The target is a MaoC-like domain-containing protein from Chloroflexota, possibly a single domain of the full protein, with the sequence: MGFNSFSVGHEFGPYEVSIDQKASEMYSKAIINRDLENHSPFAIVSTSFGKLLADVDLEDGAIHLNQSISWVKEINEKEMIYAKPIIDSKTERRNNVFIKIRVEYCDKSNKKLGESISTILINLDGE

The starting binder is a nanobody with the sequence: QVKLEESGGGLVQAGRSLRLSCAASEHLFRLAFIGWFRQAPGKERESVAVIEILAVRISYADSVKGRFTISRDNAKKTLYLQMNSLKPEDTAVYYCAALSASNLGEWSWGQGTQVTVSS

The predicted pose of the binder on its target:
């Protein structure tokens, strides 16, 4: 089932995530614009969301509207990170549902390293 | 691995337009990147336009900026490339390619669609 079937506050995971140097380099090579120097935080967010979508079928026609990422410290390659997604909010306007999915990133000691928020639009008519 | 199938290539006169499509076997949100690449005879494969899915970013090669537009339809699991003001130097095999969010070490490639731009 898709994200709209879960209540606000529903928790997923935790998911284990690590990004080695080779994976970080592959991520960097995918960027045509080379202004970004450290891509490991984005690779961690992408991998974490990929693992979440192995457990949750994204609704057909869902649109990714916005992404924010915040880290409390620089993340090194090879660190084991635990991603803890949660349905942060759901807002319905007309036939559209706006869902914010917040992912908290923690180390092995459950110390917060950062978070990301994805905003997804689901059109109920196209479902 | 995601499977990708391109369509929409062909022979077209310079100055005209083509629209390429790429059908994916899974939802695009499962990908870190998806984009269009091209390879002209005797040349190395090059990036044309790429969407970084979760950063909500689109990047274009300098040679196509203002002429090509990449877009997607999530419901149809389809990526598009609108190619306007085509030039003979745009002649190439165009590939759809994606990098899985769960496996950042390996790109998945379509089989390619030929675009030939005549003067």
């Amino acid at each position: 089932m898709g994200f709209n079937s879960f209540s606000v506050g529903h928790e997923f995971g935790p998911y284990e995530v690590s990004i080695d140097q080779k994976a970080s380099e592959m991520y960097s090579k995918a960027i045509i614009n080379r202004d970004l120097e450290n891509h490991s935080p984005f690779a961690i967010v992408s991998t974490s969301f990929g693992k979440l979508l192995a457990d949750v079928d994204l609704e057909d026609g869902a649109i990714h509207l916005n992404q924010s990422i915040s880290w409390v410290k620089e993340i090194n390659e090879k660190e084991m990170i635990y991603a803890k997604p949660i349905i942060d909010s759901k807002t319905e306007r007309r036939n559209n549902v706006f869902i914010k999915i917040r992912v908290e990133y923690c180390d092995k000691s459950n110390k917060k390293l950062g978070e990301s928020i994805s905003t997804i639009l689901i059109n109920l008519d196209g479902e | 691995q995601v499977k990708l199938e391109e369509s929409g290539g062909g022979l077209v006169q310079a100055g005209r337009s083509l629209r390429l499509s790429c059908a994916a076997s899974e939802h695009l949100f499962r990908l870190a990147f998806i984009g269009w690449f091209r390879q002209a005879p005797g040349k190395e494969r090059e990036s044309v336009a790429v969407i970084e899915i979760l950063a909500v970013r689109i990047s274009y090669a300098d040679s196509v900026k203002g002429r090509f537009t990449i877009s997607r339809d999530n419901a149809k699991k389809t990526l598009y490339l609108q190619m306007n003001s085509l030039k003979p130097e745009d002649t190439a095999v165009y590939y759809c390619a994606a990098l899985s969010a769960s496996n950042l070490g390996e790109w998945s490639w379509g089989q390619g669609t030929q675009v030939t731009v005549s003067s």

The site on the target combines helices, strands and loops. The helices contribute residues such as Met26, Tyr27, Ala30, Phe42, Ser46 and Phe49, the strands His64, Gln67 and Ile120, and the loops Asp20, Ile31 and the stretch from Asp57 to Asp60. Residues are numbered sequentially along each chain, without an antibody numbering scheme. All structures and outcomes here are model predictions, and none has been checked by experiment. Each candidate is made by mutating the baseline, the best binder so far, and is compared with it. The starting nanobody, which cannot be placed reliably on the target, is the initial baseline.

The first candidate combines Val50 to His and Val56 to Leu in CDR2 with Glu106 to Tyr in CDR3, and is predicted to bind about as well as the baseline. Although it adds two aromatic rings and removes a charge, its position on the target remains uncertain, so no contacts can be assigned. The mutations are not kept.

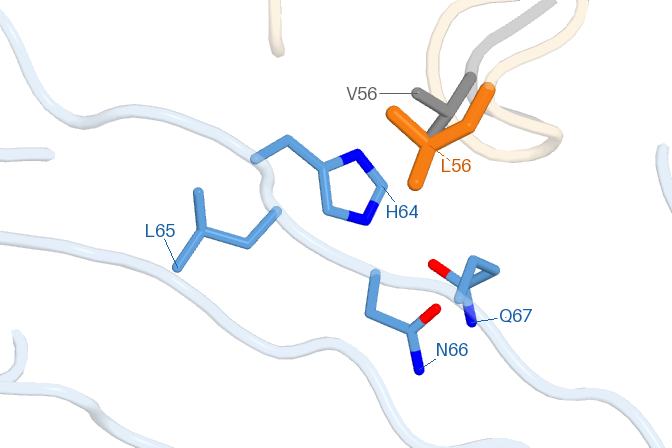
Binder Val56 to Leu beside target His64, Leu65, Asn66 and Gln67, with the old side chain in gray, the new one in orange and the target residues in blue. Dashes in these pictures mark polar contacts in a single prediction; some don't hold up in repeat predictions, and the text doesn't count them.

Val56 to Thr, on its own, is predicted to leave binding essentially unchanged. Threonine keeps the branched shape of valine while exchanging a methyl for a hydroxyl. It grazes target His64, but this faint contact brings no evident benefit, and the baseline stands.

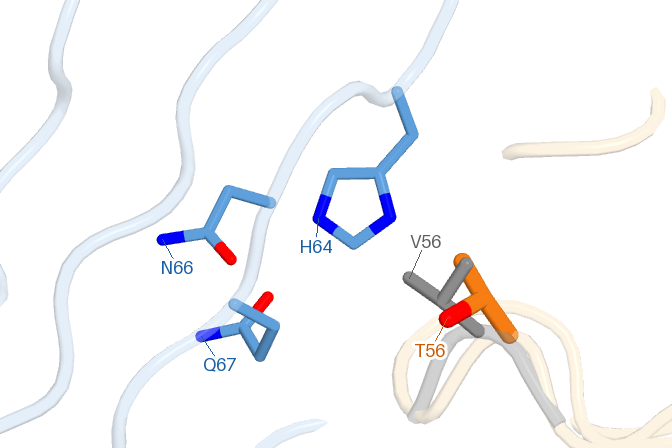
Binder Val56 to Thr, shown with target His64, Asn66 and Gln67.

Val56 to Ala is likewise predicted to be neutral and is not adopted. The binder again lacks a dependable placement, so neither a more polar nor a smaller side chain here seems enough to anchor it.

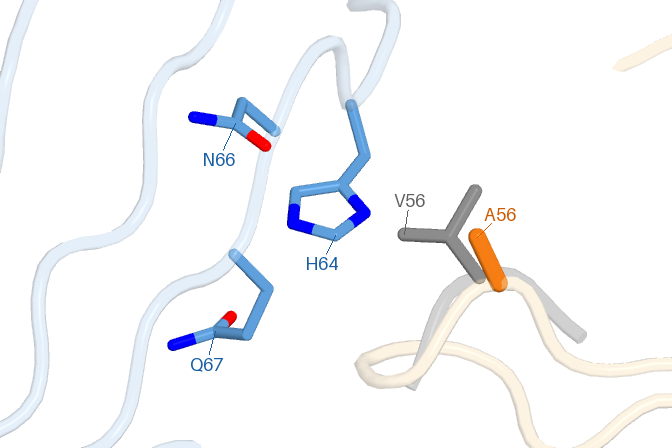
Binder Val56 to Ala, shown with target His64, Asn66 and Gln67.

In CDR3, Leu99 to Ile is predicted to make little difference. The mutation moves the branch point of the side chain while preserving its size and hydrophobicity. The binding mode stays unresolved, and leucine remains.

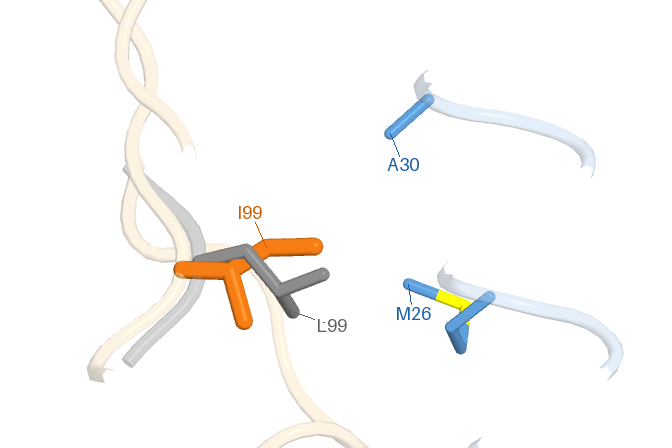
Binder Leu99 to Ile near target Met26 and Ala30.

A candidate with Phe29 to Leu in CDR1, Ser59 to Arg in CDR2 and Leu104 to Ala in CDR3 is predicted to bind much as the baseline does. It shrinks two hydrophobic side chains and adds a positive charge, but yields no trustworthy interface on which to judge them. None is retained.

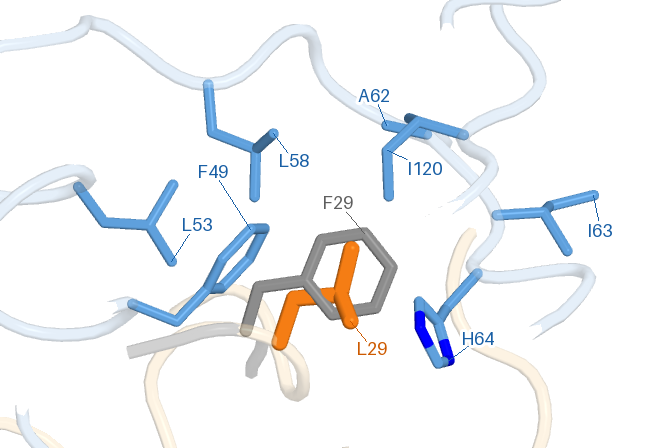
Binder Phe29 to Leu among target Phe49, Leu53, Leu58, His64 and Ile120.

Glu52 to Asn, in CDR2, is predicted to diminish binding. The side chain becomes shorter and loses its negative charge. Because neither version is placed with confidence, contacts cannot account for the decline. Glutamate stays.

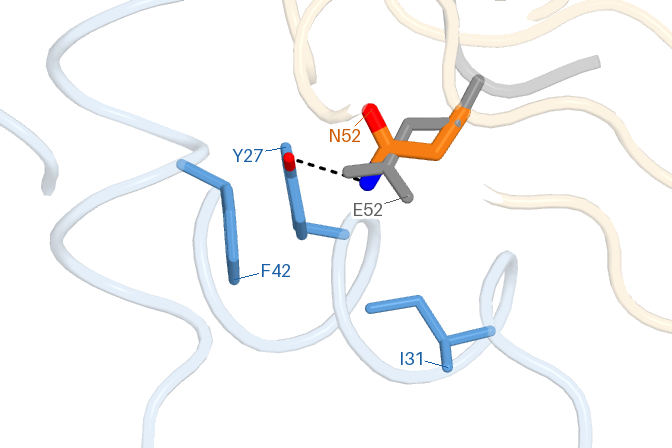
Binder Glu52 to Asn near target Tyr27, Ile31 and Phe42.

Leu54 to Trp, also in CDR2, is predicted to boost binding greatly. The nanobody now has a defined position, with the indole resting against target Val45, Ser46 and Phe49 on a helix and His64 on a strand. A broad, rigid ring system suits this partly aromatic surface and plausibly anchors the loop by covering more of it than leucine can. This candidate becomes the baseline.

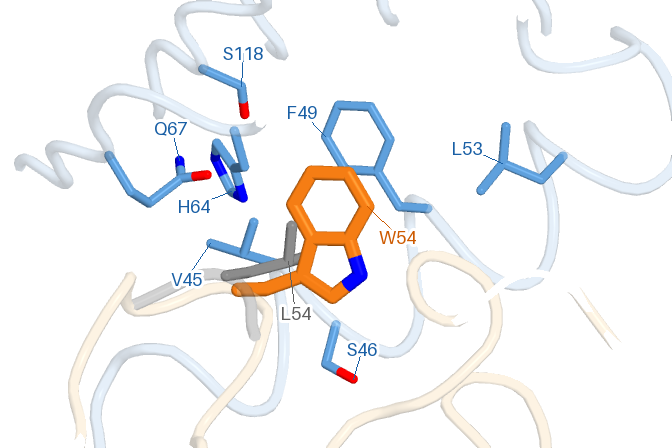
Binder Leu54 to Trp with target Val45, Ser46, Phe49, His64 and Gln67.

Phe29 to Leu, now paired with Arg57 to His in CDR2, is predicted to be advantageous. Phe29 lies against target Leu58, Ala62, Ile63, His64 and Ile120, whereas the smaller leucine keeps only Leu58, Ala62 and His64. Arg57 brushes target Ile31 and Phe42, and its replacement has no persistent partner. The new contacts arise at binder His27, which meets target Ala62 and forms hydrogen bonds to the backbone of Glu59 and Ala62. Less bulk at position 29 may let CDR1 settle against this target loop, although the effects of the two mutations cannot be separated. Both are carried forward.

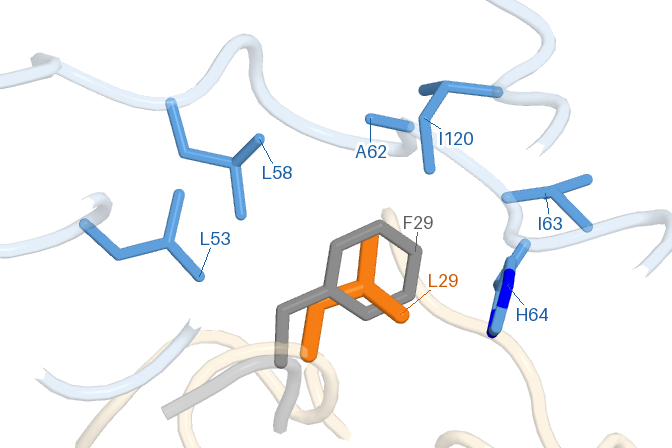
Binder Phe29 to Leu with target Leu58, Ala62, Ile63, His64 and Ile120.

With Phe33 to Ala in CDR1, the nanobody is predicted to bind better. The phenyl ring contacts target Tyr27, Ala30 and Ile31, while alanine only just reaches Ala30. Other binder residues rearrange: Ala32 meets target Tyr27, Leu104 moves from Tyr27 to Ala43, and Trp107 gains a hydrogen bond to the backbone of Met26, although Ser102 loses its packing against Gly50. The ring may have been keeping its neighbors from a better fit, which would explain how a residue with fewer contacts can be preferable. Ala33 joins the baseline.

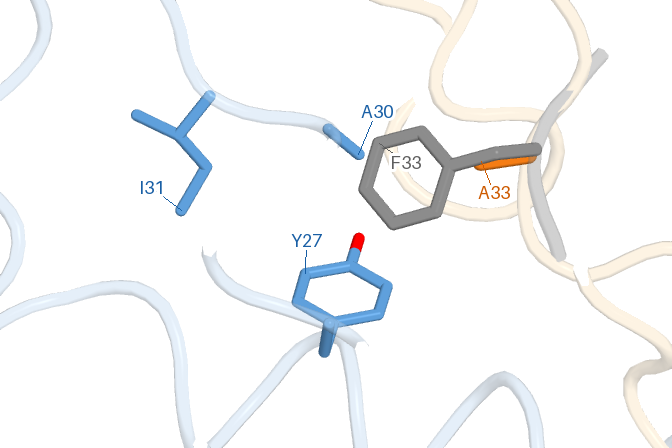
Binder Phe33 to Ala beside target Tyr27, Ala30 and Ile31.

Leu104 to Ile is predicted to be severely damaging. Both isomers touch target Ala23 and Ala43, so their direct contacts do not explain the result. Elsewhere, binder Ala32 separates from target Tyr27, Val50 from Ala30 and Leu99 from Met26. In exchange, binder Phe37 and Ser47 engage target Ala30, and Glu52 meets Ile31. Branching next to the backbone may alter how CDR3 sits and disturb the wider interface. Leucine is retained.

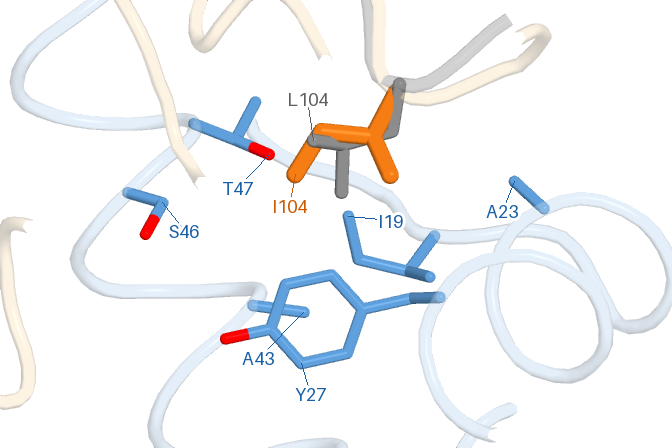
Binder Leu104 to Ile with target Ala23, Tyr27, Ala43 and Ser46.

The reversion Trp54 to Leu is predicted to diminish binding sharply. Leucine still reaches target Ser46, Phe49 and His64 and picks up Val45, but it loses Ile120. The same rearrangement seen with Ile104 appears around target Met26, Tyr27, Ala30 and Ile31. Touching similar residues is apparently insufficient, and the area and flat shape of the indole probably matter. Trp54 stays.

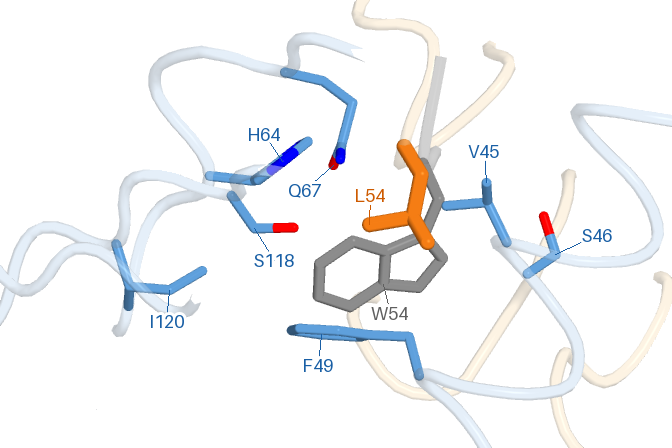
Binder Trp54 to Leu with target Val45, Ser46, Phe49, His64 and Ile120.

Ser102 to Thr, in CDR3, is predicted to be tolerated, with no clear gain. Serine skims target Thr47 and Gly50, and threonine adds only a glancing contact with Lys51. The position seems peripheral enough to accommodate an extra methyl, and the baseline is unchanged.

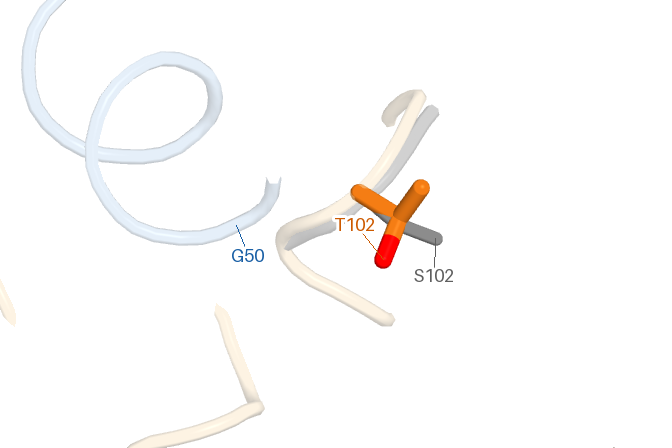
Binder Ser102 to Thr next to target Gly50.

A candidate carrying Ala32 to Gly in CDR1 is predicted to bind worse. The alanine methyl rests on target Tyr27, whereas glycine is only loosely in touch with Tyr27 and Ser46. Binder Tyr60, Leu99 and Trp107 lose contacts with target Asn33, Met26 and Lys29, respectively. Binder Glu52, Ala101 and Ser102 gain others with target Ile31, Ser46 and Gly50, but these seem not to compensate. In this arrangement the methyl probably provides useful packing or loop rigidity, and the candidate is set aside.

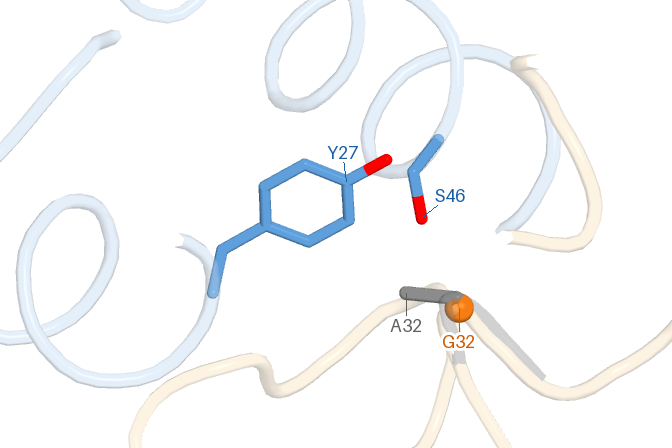
Binder Ala32 to Gly between target Tyr27 and Ser46.

Arg30 to Gly, in the same loop, is also predicted to diminish binding. Arginine lies along target Leu53 and forms a hydrogen bond to its backbone, while glycine scarcely reaches it. The loss of a long side chain that offers both nonpolar surface and a hydrogen-bond donor is a likely cause. Arg30 is kept.

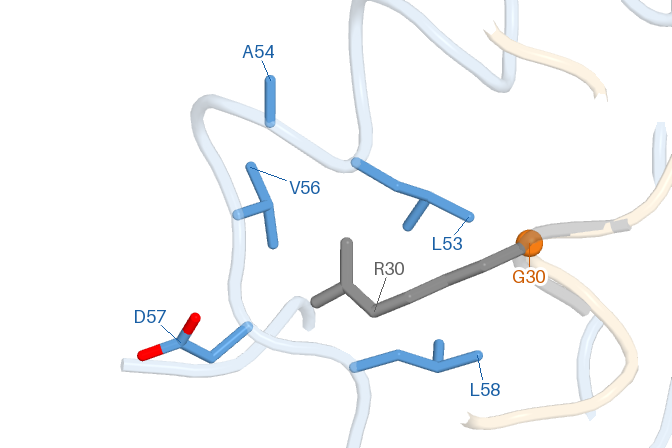
Binder Arg30 to Gly with target Leu53, Asp57 and Leu58.

Combining Ala32 to Gly with Ala101 to Leu and Gly105 to Tyr, the latter two in CDR3, is predicted to boost binding. Leu101 turns marginal contacts into packing against target Ser46, Phe49 and Gly50. Tyr105, where glycine had only skirted the helix, covers target Asp20, Lys22, Ala23 and Met26 and forms a hydrogen bond with Asp20. Gly32 gives up target Tyr27 and sits lightly by Phe42 and Ser46.

The nanobody also shifts on the target. Binder Arg30 leaves target Leu53 for a salt bridge with Asp57 and packing against Leu58, binder Ala33 meets target Phe42, and binder His27 loses its hydrogen bond to target Glu59. Since Gly32 alone is unfavorable, the larger CDR3 side chains are the likelier source of the gain, although glycine may act differently in the shifted arrangement. All three mutations enter the baseline.

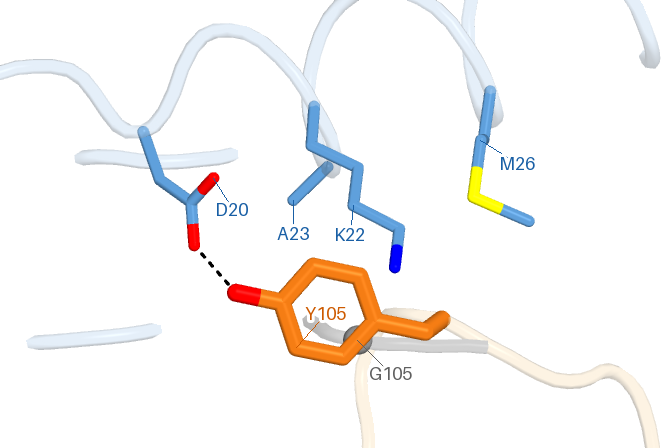
Binder Gly105 to Tyr with target Asp20, Lys22, Ala23 and Met26.

The combination of Leu29 to Lys, Val56 to Thr and Leu101 to Val is predicted to be highly damaging. In the baseline, Leu29 contacts target Leu58 and His64, Val56 contacts Gln67 and Ile69, and Leu101 lies on the helix bearing Phe49. After mutation, the binder can no longer be located reliably. Adding charge, adding polarity and shortening a side chain could each weaken hydrophobic packing, but no single mutation can be blamed. The candidate is dropped.

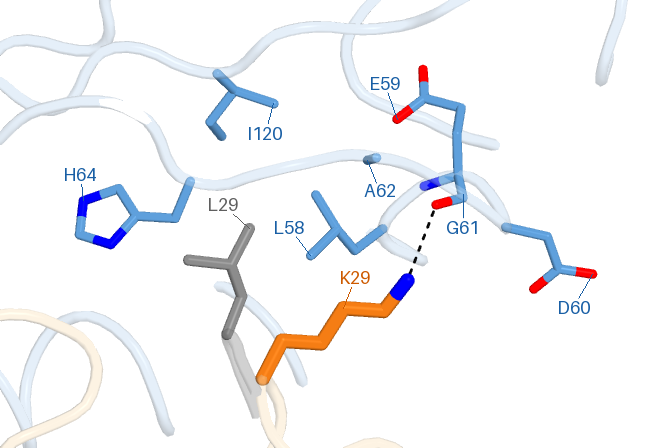
Binder Leu29 to Lys with target Leu58, Glu59, Asp60, His64 and Ile120.

With Leu29 to Ile, Ser59 to Gln and Tyr105 to Phe together, the nanobody is predicted to bind far worse. Ile29 preserves the contacts with target Leu58 and His64, and Gln59 extends a slight contact with target Ile31 to Ile32 and Arg34. Phe105, lacking a hydroxyl, loses the hydrogen bond to target Asp20 and lies on Ala23, Met26 and Tyr27 instead. Binder His27 also loses target Leu58 and its backbone bond to Ala62, and binder Ala55 leaves target Val45. Both the missing hydroxyl and the altered branching in CDR1 are plausible contributors. The baseline is retained.

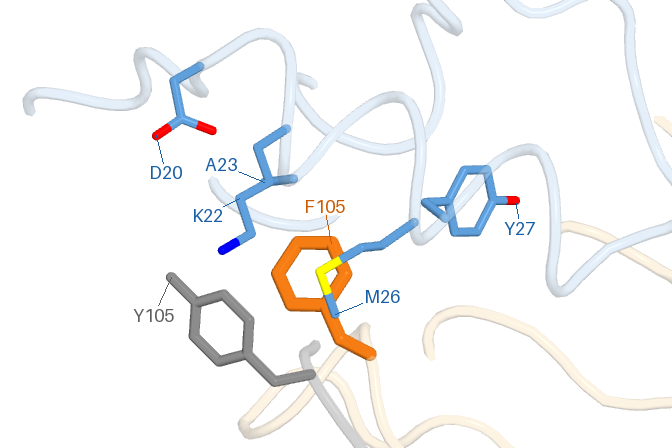
Binder Tyr105 to Phe with target Asp20, Lys22, Ala23, Met26 and Tyr27.

Restoring two starting residues, Ala33 to Phe and Trp54 to Leu, is predicted to diminish binding greatly. Phe33 returns to target Tyr27, Ala30 and Ile31, giving up the contact of alanine with Phe42. Leu54 keeps target Phe49 and His64 but trades Gln67 for Ser46. The binder shifts, and its His27 and Arg30 regain their earlier backbone bonds to target Glu59 and Leu53. However, the salt bridge to target Asp57 disappears, as do the contacts of binder Ser47 with target Ile31 and Ile32. The result agrees with the single mutations at both positions, and neither reversion is kept.

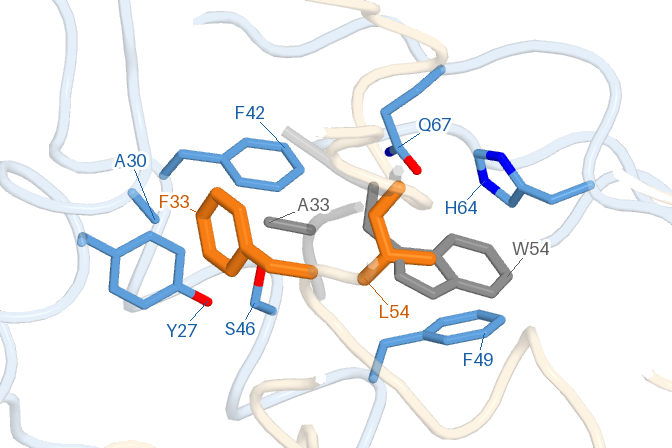
Binder Trp54 to Leu and Ala33 to Phe with target Tyr27, Ala30, Phe42, Phe49, His64 and Gln67.

The best design overall carries Phe29 to Leu, Ala32 to Gly, Phe33 to Ala, Leu54 to Trp, Arg57 to His, Ala101 to Leu and Gly105 to Tyr. It is predicted to bind far better than the starting nanobody, and its interface is modelled with confidence. Its sequence is: QVKLEESGGGLVQAGRSLRLSCAASEHLLRLGAIGWFRQAPGKERESVAVIEIWAVHISYADSVKGRFTISRDNAKKTLYLQMNSLKPEDTAVYYCAALSLSNLYEWSWGQGTQVTVSS

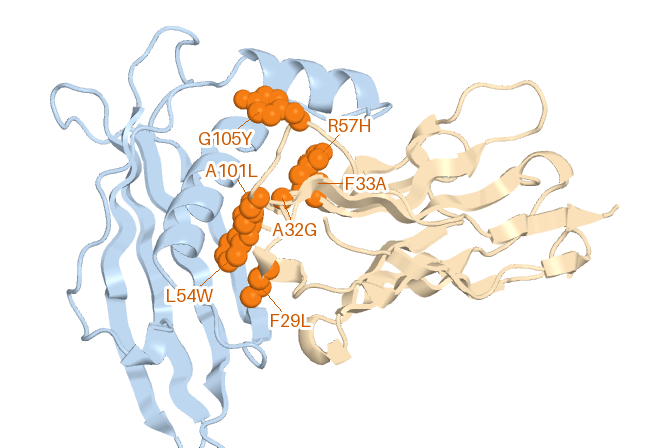
The final complex, with the target in pale blue, the binder in pale orange and the side chains that differ from the start as orange spheres.

For this target, the predictions favor broad hydrophobic coverage bordered by well-placed polar contacts. The clearest preference is for tryptophan at binder position 54, against target Phe49, His64 and Gln67, together with a small residue at position 33 near target Phe42. In CDR3, leucine is preferred to isoleucine at position 104, and Leu99 and Trp107 cover the surface around target Tyr27. Leu101 on target Phe49 and Tyr105 reaching target Asp20 also appear suitable, though they are supported only as part of a combination, as is Leu29 against target Leu58 and His64. Among the polar binder residues, the models favor keeping Arg30, which pairs with target Asp57, and Glu52, which forms a hydrogen bond with target Tyr27. Binder His27 and Ser47 add bonds to the backbone of target loops.

The predictions argue against leucine at position 54, phenylalanine at 33, isoleucine at 104, asparagine at 52, and glycine at 30 or, as a lone mutation, at 32. They also discourage adding polarity to, or shortening, several of the hydrophobic contact residues at once. Even a conservative substitution can be costly here, apparently because one side chain can change how the rest of the nanobody sits on the target.